User: Which surface of the target, a DUF2249 domain-containing protein from Bacteroidota, does this antibody Fv cover?

Target: MPTEKQEEIILNIPKVEPQQKHALIFKVFETQQPGASFIIHNNHDPKPVFYQLQALHGDTFSWDYLQQGPQWWDIRVSKNLESSK

Starting Fv: VH: QITLKESGPTLVKPTQTLTLTCTFSGFSLSTSGMGVSWIRQPPGKALEWLALIYGKDNKLNNPSLKSRLTVTKDTSKNQVVLTMTNMDPVDTATYYCARLEPPLDFDYWGQGTLVTVSS VL: DIQMTQSPSSLSTSVGDRVTITCRASQGISIYLAWYQQKPGKAPKLLIYEATSLQSGVASRFSGSGSGTDFTFTISSLQPEDVATYFCQQTFDPLATFGQGTKLEIK

Computed backbone of the complex, before any changes:
């Protein structure tokens, strides 16, 4: 559906149970359609998540800081469009 | 109950290849973000991270040892294997395997195995 | 490479005393610092993750503070079973690096 895209989810990480935070982010990423994105909202820099996504999924996504502190970090994680079929 | 255990030779000669197996239970590498790492500690010295393997076969090696290290896994047997070539007496250390808790914390460790490299 | 420098390298104090150990990173690592306890002949045990968070099953006398480059580990009231070497580890970069350790003894 080229004119319709998945809703951009905002993950409010401080409200998530500590041991579930990374699993939630990975699950959301893995279930996203190509070209979709979601936002990580956090109270500190989640840069280690970038490294883990890169290790698990390679260069299949982009990582864009929308806000870099001092109180809030907001990152848009975008799943790349698939290569031509 | 989460456990890890290292097994393999405790004495190797210089230039030989070391192969160590980590057998673990109580968790699965198929869980997203889960991994197993190898870490060593020379007697009386600091810990040195060696390698990491995730359940999806993604791997990271310590660049100072890059070509000497191979890490592989057998998820059905809950095993991770470290191979380290061209052993030297400076490689004498206790070798640990540890579970990676995302992002990079090592929350469970094996008991360790001392590997001595000498003639 | 992110270098971790601990201070002091050794410490001798009395049961009931407050213990403070510091760890400095060579670059900013936000809150991504772990503290480990290692007793002689044993594997390290994770005590603190993300600078301040206590690992499950760890006694409340252990605590951590700091962010950026400077971090502190505290034992509020030293117990005999706390004799060990303590290590920090940066958890910011996947190339894990550890402090050289602080050996804690009882007078």
């Amino acid at each position: 559906m080229p004119t319709e895209k998945q809703e951009e989810i905002i993950l409010n990480i401080p409200k998530v149970e500590p041991q579930q935070k990374h699993a939630l982010i990975f699950k959301v990423f893995e279930t996203q359609q190509p070209g979709a994105s979601f936002i990580i909202h956090n109270n500190h820099d989640p840069k280690p998540v970038f490294y883990q996504l890169q290790a698990l999924h390679g260069d299949t996504f982009s990582w864009d800081y929308l806000q870099q502190g001092p109180q809030w970090w907001d990152i848009r994680v975008s799943k790349n469009l698939e290569s031509s079929k | 109950q989460i456990t890890l255990k290292e097994s393999g030779p405790t004495l190797v000669k210089p230039t030989q290849t070391l192969t160590l197996t980590c057998t673990f239970s109580g968790f699965s590498l198929s869980t997203s973000g889960m991994g197993v790492s190898w870490i060593r500690q020379p007697p009386g010295k600091a810990l040195e991270w060696l390698a990491l393997i995730y359940g999806k076969d993604n791997k990271l090696n310590n660049p100072s040892l890059k070509s000497r290290l191979t890490v592989t896994k057998d998820t059905s047997k809950n095993q991770v294997v470290l191979t380290m070539t061209n052993m030297d007496p400076v490689d004498t250390a206790t070798y640990y395997c540890a579970r990676l808790e995302p992002p990079l914390d090592f929350d469970y460790w094996g008991q360790g195995t001392l590997v001595t490299v000498s003639s | 490479d992110i270098q971790m420098t601990q201070s002091p390298s050794s410490l001798s104090t009395s049961v009931g005393d407050r213990v403070t150990i510091t760890c400095r990173a060579s670059q900013g690592i936000s809150i991504y610092l772990a503290w480990y306890q290692q007793k002689p002949g044993k594997a390290p045990k994770l005590l603190i993750y993300e600078a301040t968070s206590l690992q499950s099953g760890v006694a409340s006398r252990f605590s951590g503070s700091g962010s950026g480059t400077d971090f502190t580990f505290t034992i509020s009231s030293l117990q005999p079973e706390d004799v060990a070497t303590y290590f920090c580890q940066q958890t910011f970069d996947p190339l894990a690096t550890f402090g050289q350790g602080t050996k804690l003894e009882i007078k």

Expert: It covers a mostly helical surface, including His22, Phe26, Glu30 and residues from Lys47 to Leu56, plus the loop carrying His44 and Asp45. All structures and outcomes here are computed, with no experiment behind them. Binder residues are marked VH or VL and numbered sequentially along each chain; unmarked residues are the target's. Each mutant is made from the best design so far, the incumbent, and compared with it.

User: Should VH Y54F be considered a gain-of-binding mutant?

Expert: No, it is predicted to lose binding. VH Tyr54 in CDR-H2 rests against Ala55 and Leu56, whereas the mutant cannot be placed reliably. The missing hydroxyl seems to matter, though those contacts do not show why.

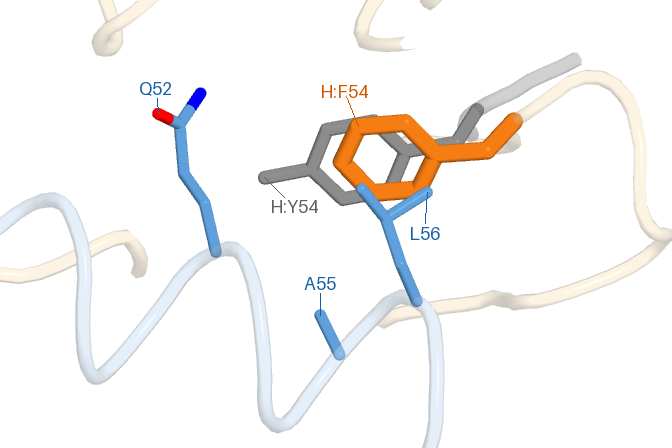
VH Y54F, with the old side chain gray, the new one orange, and target Gln52, Ala55 and Leu56 blue. Each close-up shows one of several predicted models, with close polar atoms joined by dashes; some don't hold up in repeat predictions, and the text doesn't count them.

User: Suppose VL Y32K is introduced. What happens to binding?

Expert: It is expected to weaken. VL Tyr32 in CDR-L1 lies against His44, Asp45 and Pro48, hydrogen-bonding to His44 and the Asp45 backbone. Lysine yields no dependable pose, perhaps because a flexible, charged chain cannot replace that ring.

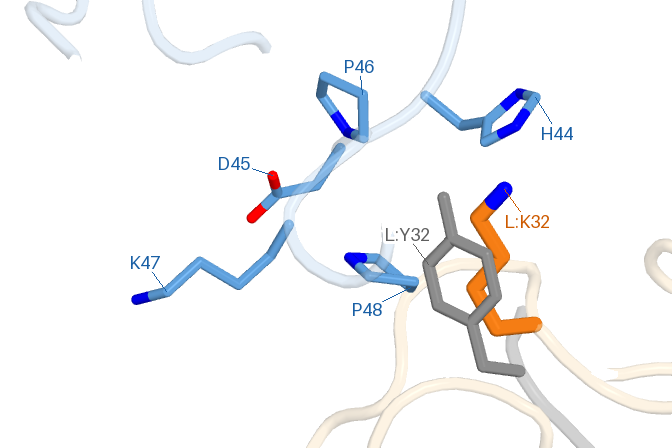
VL Y32K beside target His44, Asp45 and Pro48.

User: Could VH S32N give a tighter hold?

Expert: No, the predicted hold stays similar. Asparagine keeps this CDR-H1 serine's hydrogen bond to Glu30 and adds contact with Phe26, without evident benefit. Serine stays.

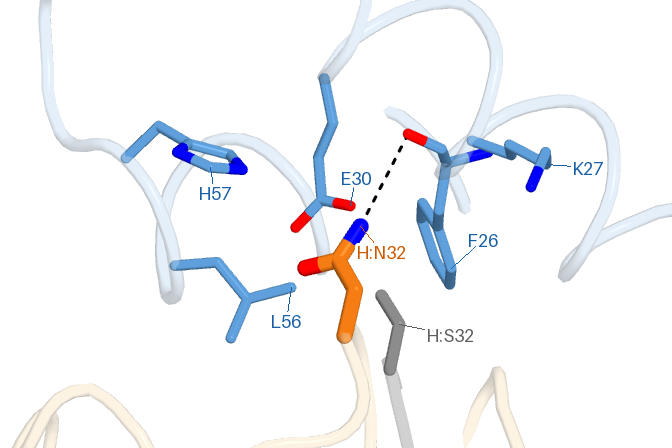
VH S32N beside target Phe26 and Glu30.

User: Describe the change in predicted affinity from VL F92M.

Expert: Predicted affinity holds steady. VL Phe92 in CDR-L3 leans on Lys47. Methionine, also hydrophobic, reaches Pro48 as well, but is not adopted.

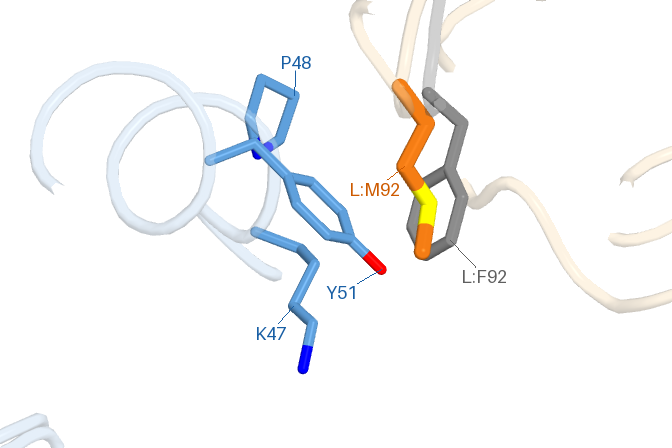
VL F92M beside target Lys47, Pro48 and Tyr51.

User: Following VL F92W, how does the binder compare with the incumbent?

Expert: It is predicted to bind better and becomes the incumbent. Where phenylalanine meets only Lys47, tryptophan spans Asp45, Lys47 and Pro48. Since methionine reaches Pro48 without benefit, the indole's breadth is probably what helps.

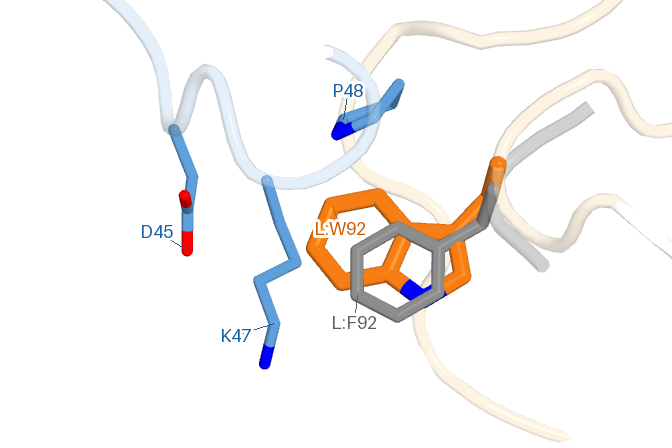
VL F92W beside target Asp45, Lys47 and Pro48.

User: Would you expect VL E50H with VL P94S to loosen the hold?

Expert: No, the modelled hold is about the same, and neither is kept. Histidine in CDR-L2 loses glutamate's faint contact with His22. Serine in CDR-L3 only grazes Tyr51 and Gln52, where proline sits against Tyr51. New contacts may compensate: VH Asn58 bonds to the Leu56 backbone, and VL Asp93 meets Tyr51.

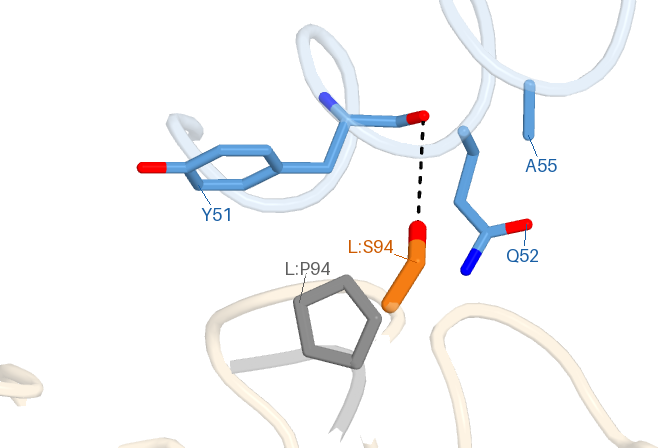
VL P94S beside target Tyr51 and Gln52.

User: Does VH E101N count as a gain-of-binding mutation?

Expert: Yes, it gains predicted binding and is carried forward. This CDR-H3 glutamate only brushes Gln19, and asparagine makes no lasting contact, so the contacts offer no explanation. Shedding a poorly paired charge near the interface may help.

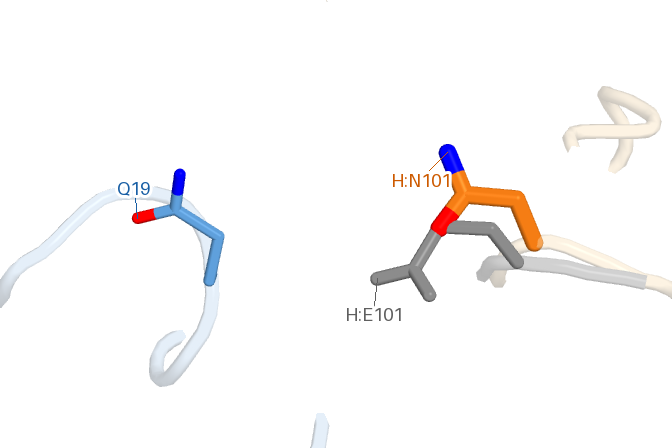
VH E101N beside target Gln19.

User: Suppose the binder takes VL Y32D. What happens?

Expert: Predicted binding weakens sharply. Aspartate keeps contact with Pro48 but loses the tyrosine's His44 packing and both hydrogen bonds. It is probably too short, and its charge may sit badly near Asp45.

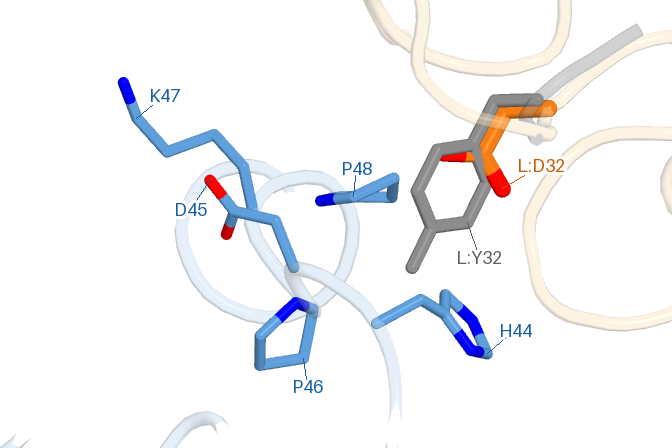
VL Y32D beside target His44, Asp45 and Pro48.

User: Could VL I31Q with VL P94V tighten the hold?

Expert: No, the computed hold is looser. Glutamine in CDR-L1 meets His44 as isoleucine does, while valine keeps proline's Tyr51 contact and adds Gln52. These contacts do not account for the loss, and neither mutation can be blamed alone.

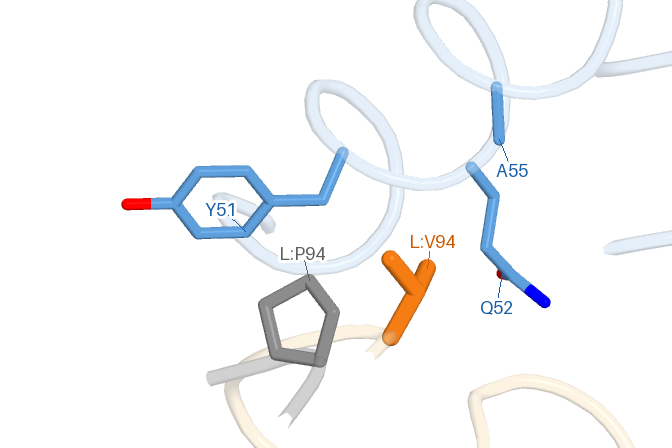
VL P94V beside target Tyr51 and Gln52.

User: How does predicted affinity change with VH P103S?

Expert: Predicted affinity rises, making this the incumbent. The CDR-H3 proline sits against His22 and Pro48, while serine merely skims His22, and VH Tyr54 loses Ala55. However, the VH Pro102 backbone now hydrogen-bonds to Gln52, VH Leu104 meets Gln52, and VH Ser32 meets Phe26. Removing the rigid ring may let neighbouring residues settle better.

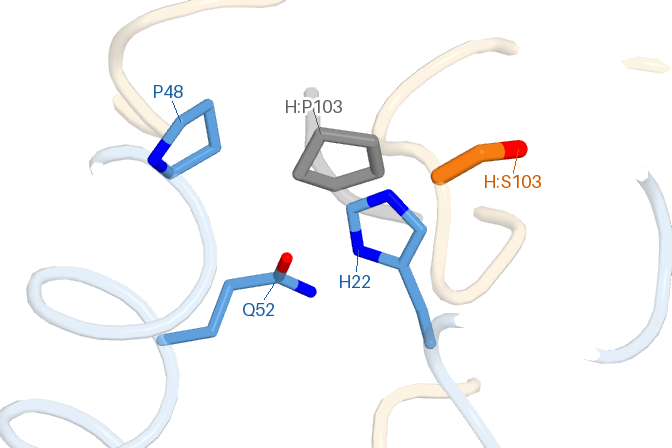
VH P103S beside target His22, Pro48 and Gln52.

User: Following VL Y32I, how does the mutant compare with the incumbent?

Expert: It is predicted to bind far worse. Isoleucine retains only Pro48, giving up the tyrosine's packing and hydrogen bonds at His44 and Asp45. Gains elsewhere, VL Tyr49 with Pro18, VL Gln55 with Gln19 and VL Trp92 with Asp45, do not compensate. Hydrophobicity alone seems insufficient here.

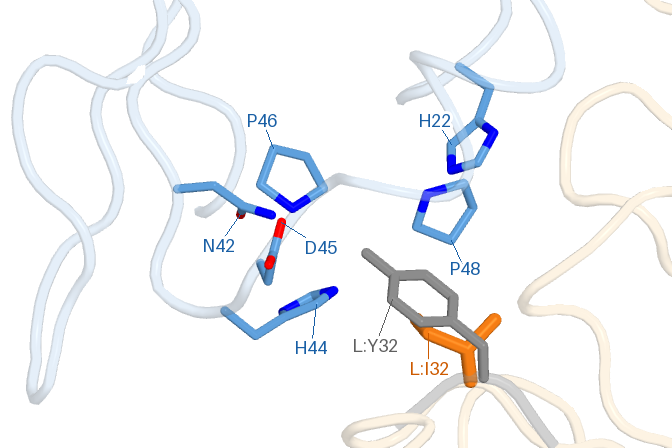
VL Y32I beside target His44, Asp45 and Pro48.

User: Would you expect VH S32I to loosen the hold?

Expert: No, the predicted hold is essentially unchanged, so serine stays. Isoleucine keeps the Phe26 contact and trades the Glu30 hydrogen bond for packing, while VL Tyr49 gains a bond to Gln19.

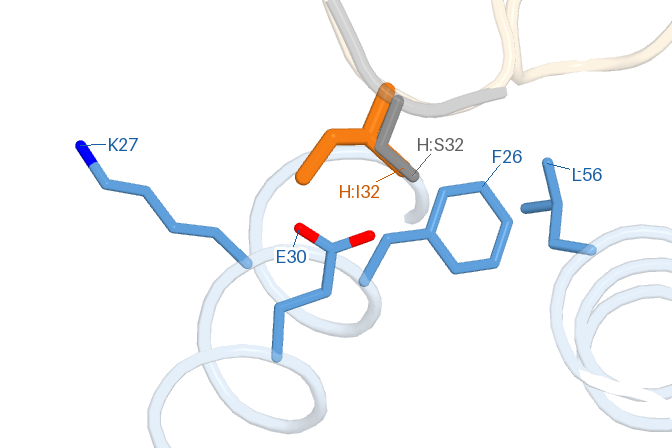
VH S32I beside target Phe26 and Glu30.

User: Is VH L104F a gain-of-binding mutation?

Expert: No, it loses predicted binding. Phenylalanine adds Tyr51 to this CDR-H3 leucine's Gln52 contact, VH Tyr54 regains Ala55, and VL Asp93 meets Tyr51. Yet the VH Pro102 backbone loses a hydrogen bond to His22, suggesting that the bulkier ring displaces the loop.

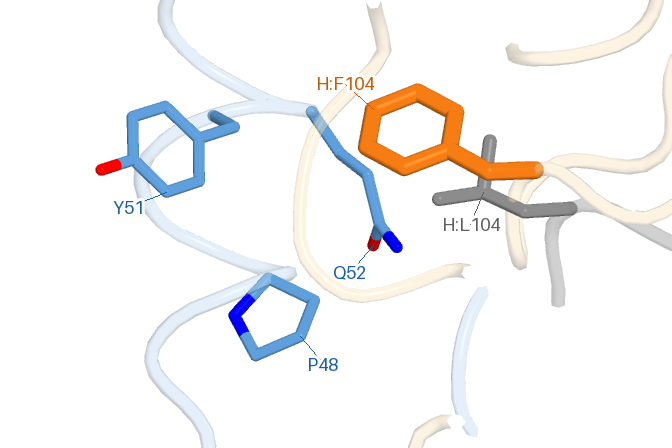
VH L104F beside target Tyr51 and Gln52.

User: Suppose VH L60I is introduced. What follows for binding?

Expert: Little change is predicted, and leucine stays. It rests on Ala55 from CDR-H2, whereas isoleucine hardly reaches that residue, so this contact seems to contribute little.

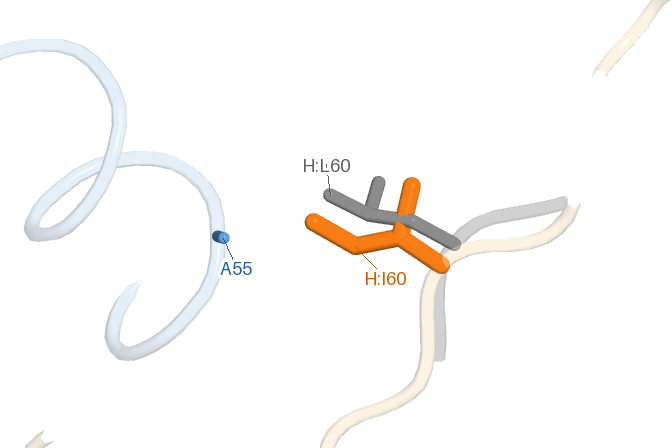
VH L60I beside target Ala55.

User: Could VH Y54G give a tighter hold?

Expert: No, a much looser one is predicted. Glycine removes the side chain lying against Leu56, and no trustworthy pose emerges. Lost packing and a floppier loop may explain why the penalty is larger than with phenylalanine.

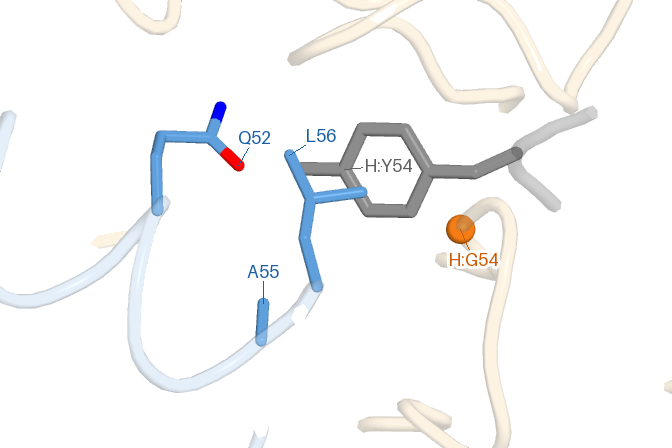
VH Y54G beside target Gln52, Ala55 and Leu56.

User: Describe the change in predicted affinity from VH D105L with VL S30D.

Expert: Predicted affinity rises, and both are kept. VH Asp105 in CDR-H3 has no stable contact, whereas leucine lies against Gln19. VL Ser30 in CDR-L1 only grazes His44 and Asp45, whereas aspartate presses against His44 and hydrogen-bonds to it and the Asp45 backbone.

VH Asn101 and VL Gln55 also gain bonds to Gln19, and VL Tyr49 meets Pro18, although VL Tyr32 gives up His44. Enclosing Gln19 and offering the target loop a carboxylate could both help, but their contributions cannot be separated.

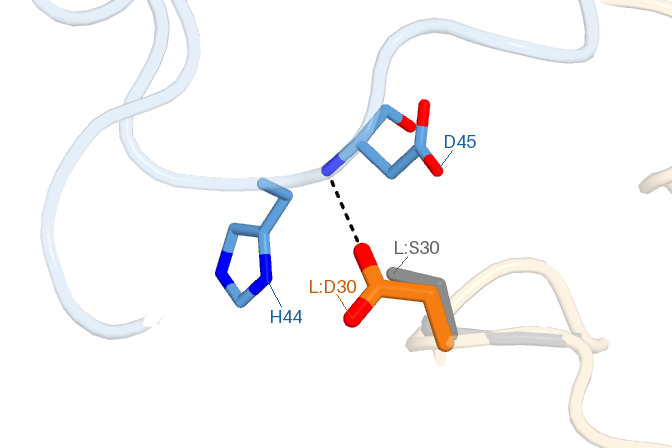
VL S30D beside target His44 and Asp45.

User: Following VL I31H, how does binding compare with the incumbent's?

Expert: Modelled binding is comparable, so isoleucine stays. Histidine keeps the His44 contact and adds a hydrogen bond there, but VL Asp30 loses its bond to the Asp45 backbone, plausibly an even trade.

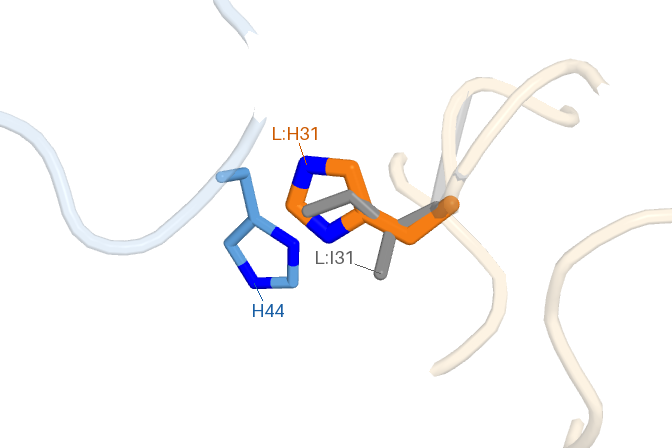
VL I31H beside target His44.

User: Would you expect VH S32I to loosen this incumbent's hold?

Expert: No, the predicted hold is again similar, and serine remains. Isoleucine touches Phe26 and Glu30 without serine's hydrogen bond, which suggests that bond is replaceable.

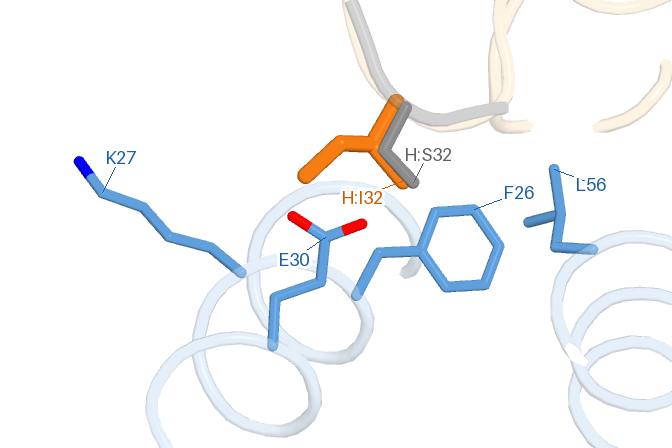
VH S32I beside target Phe26 and Glu30.

User: Which design is best overall?

Expert: The one carrying VH E101N, P103S and D105L with VL S30D and F92W. Its interface is confidently modelled, and its predicted binding is far better than the starting design's.

Final Fv: VH: QITLKESGPTLVKPTQTLTLTCTFSGFSLSTSGMGVSWIRQPPGKALEWLALIYGKDNKLNNPSLKSRLTVTKDTSKNQVVLTMTNMDPVDTATYYCARLNPSLLFDYWGQGTLVTVSS VL: DIQMTQSPSSLSTSVGDRVTITCRASQGIDIYLAWYQQKPGKAPKLLIYEATSLQSGVASRFSGSGSGTDFTFTISSLQPEDVATYFCQQTWDPLATFGQGTKLEIK

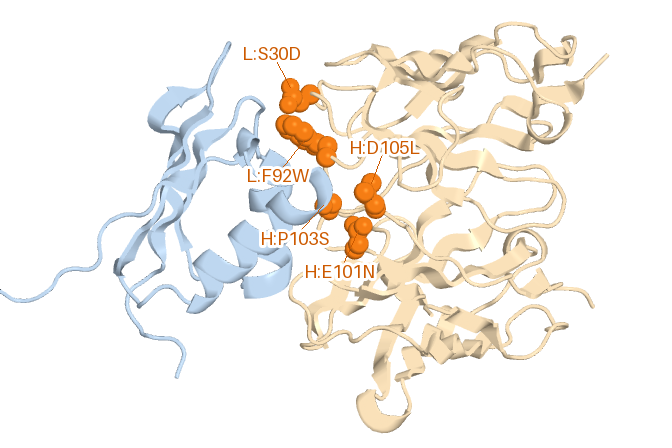
The final complex, with the target pale blue, the binder pale orange and side chains that differ from the start as orange spheres.

User: What does this target want from a binder?

Expert: The predictions favor three aromatic anchors: VL Tyr32 bonding to the Asp45 backbone and covering Pro48, VH Tyr54 against Leu56, and a broad VL Trp92 across Asp45, Lys47, Pro48 and Tyr51.

In CDR-H3 they favor neutral VH Asn101 near Gln19, small VH Ser103 and moderately sized VH Leu104, with the VH Pro102 backbone bonding to His22 and Gln52. Hydrophobic VH Leu105 at Gln19 and acidic VL Asp30 at His44 are favored as a pair. VH positions 32 and 60 tolerate the alternatives tried.

They disfavor replacing either anchoring tyrosine, enlarging VH Leu104 to phenylalanine, and combining VL I31Q with VL P94V. Extra contacts alone do not ensure better predicted binding, especially when they cost a backbone hydrogen bond.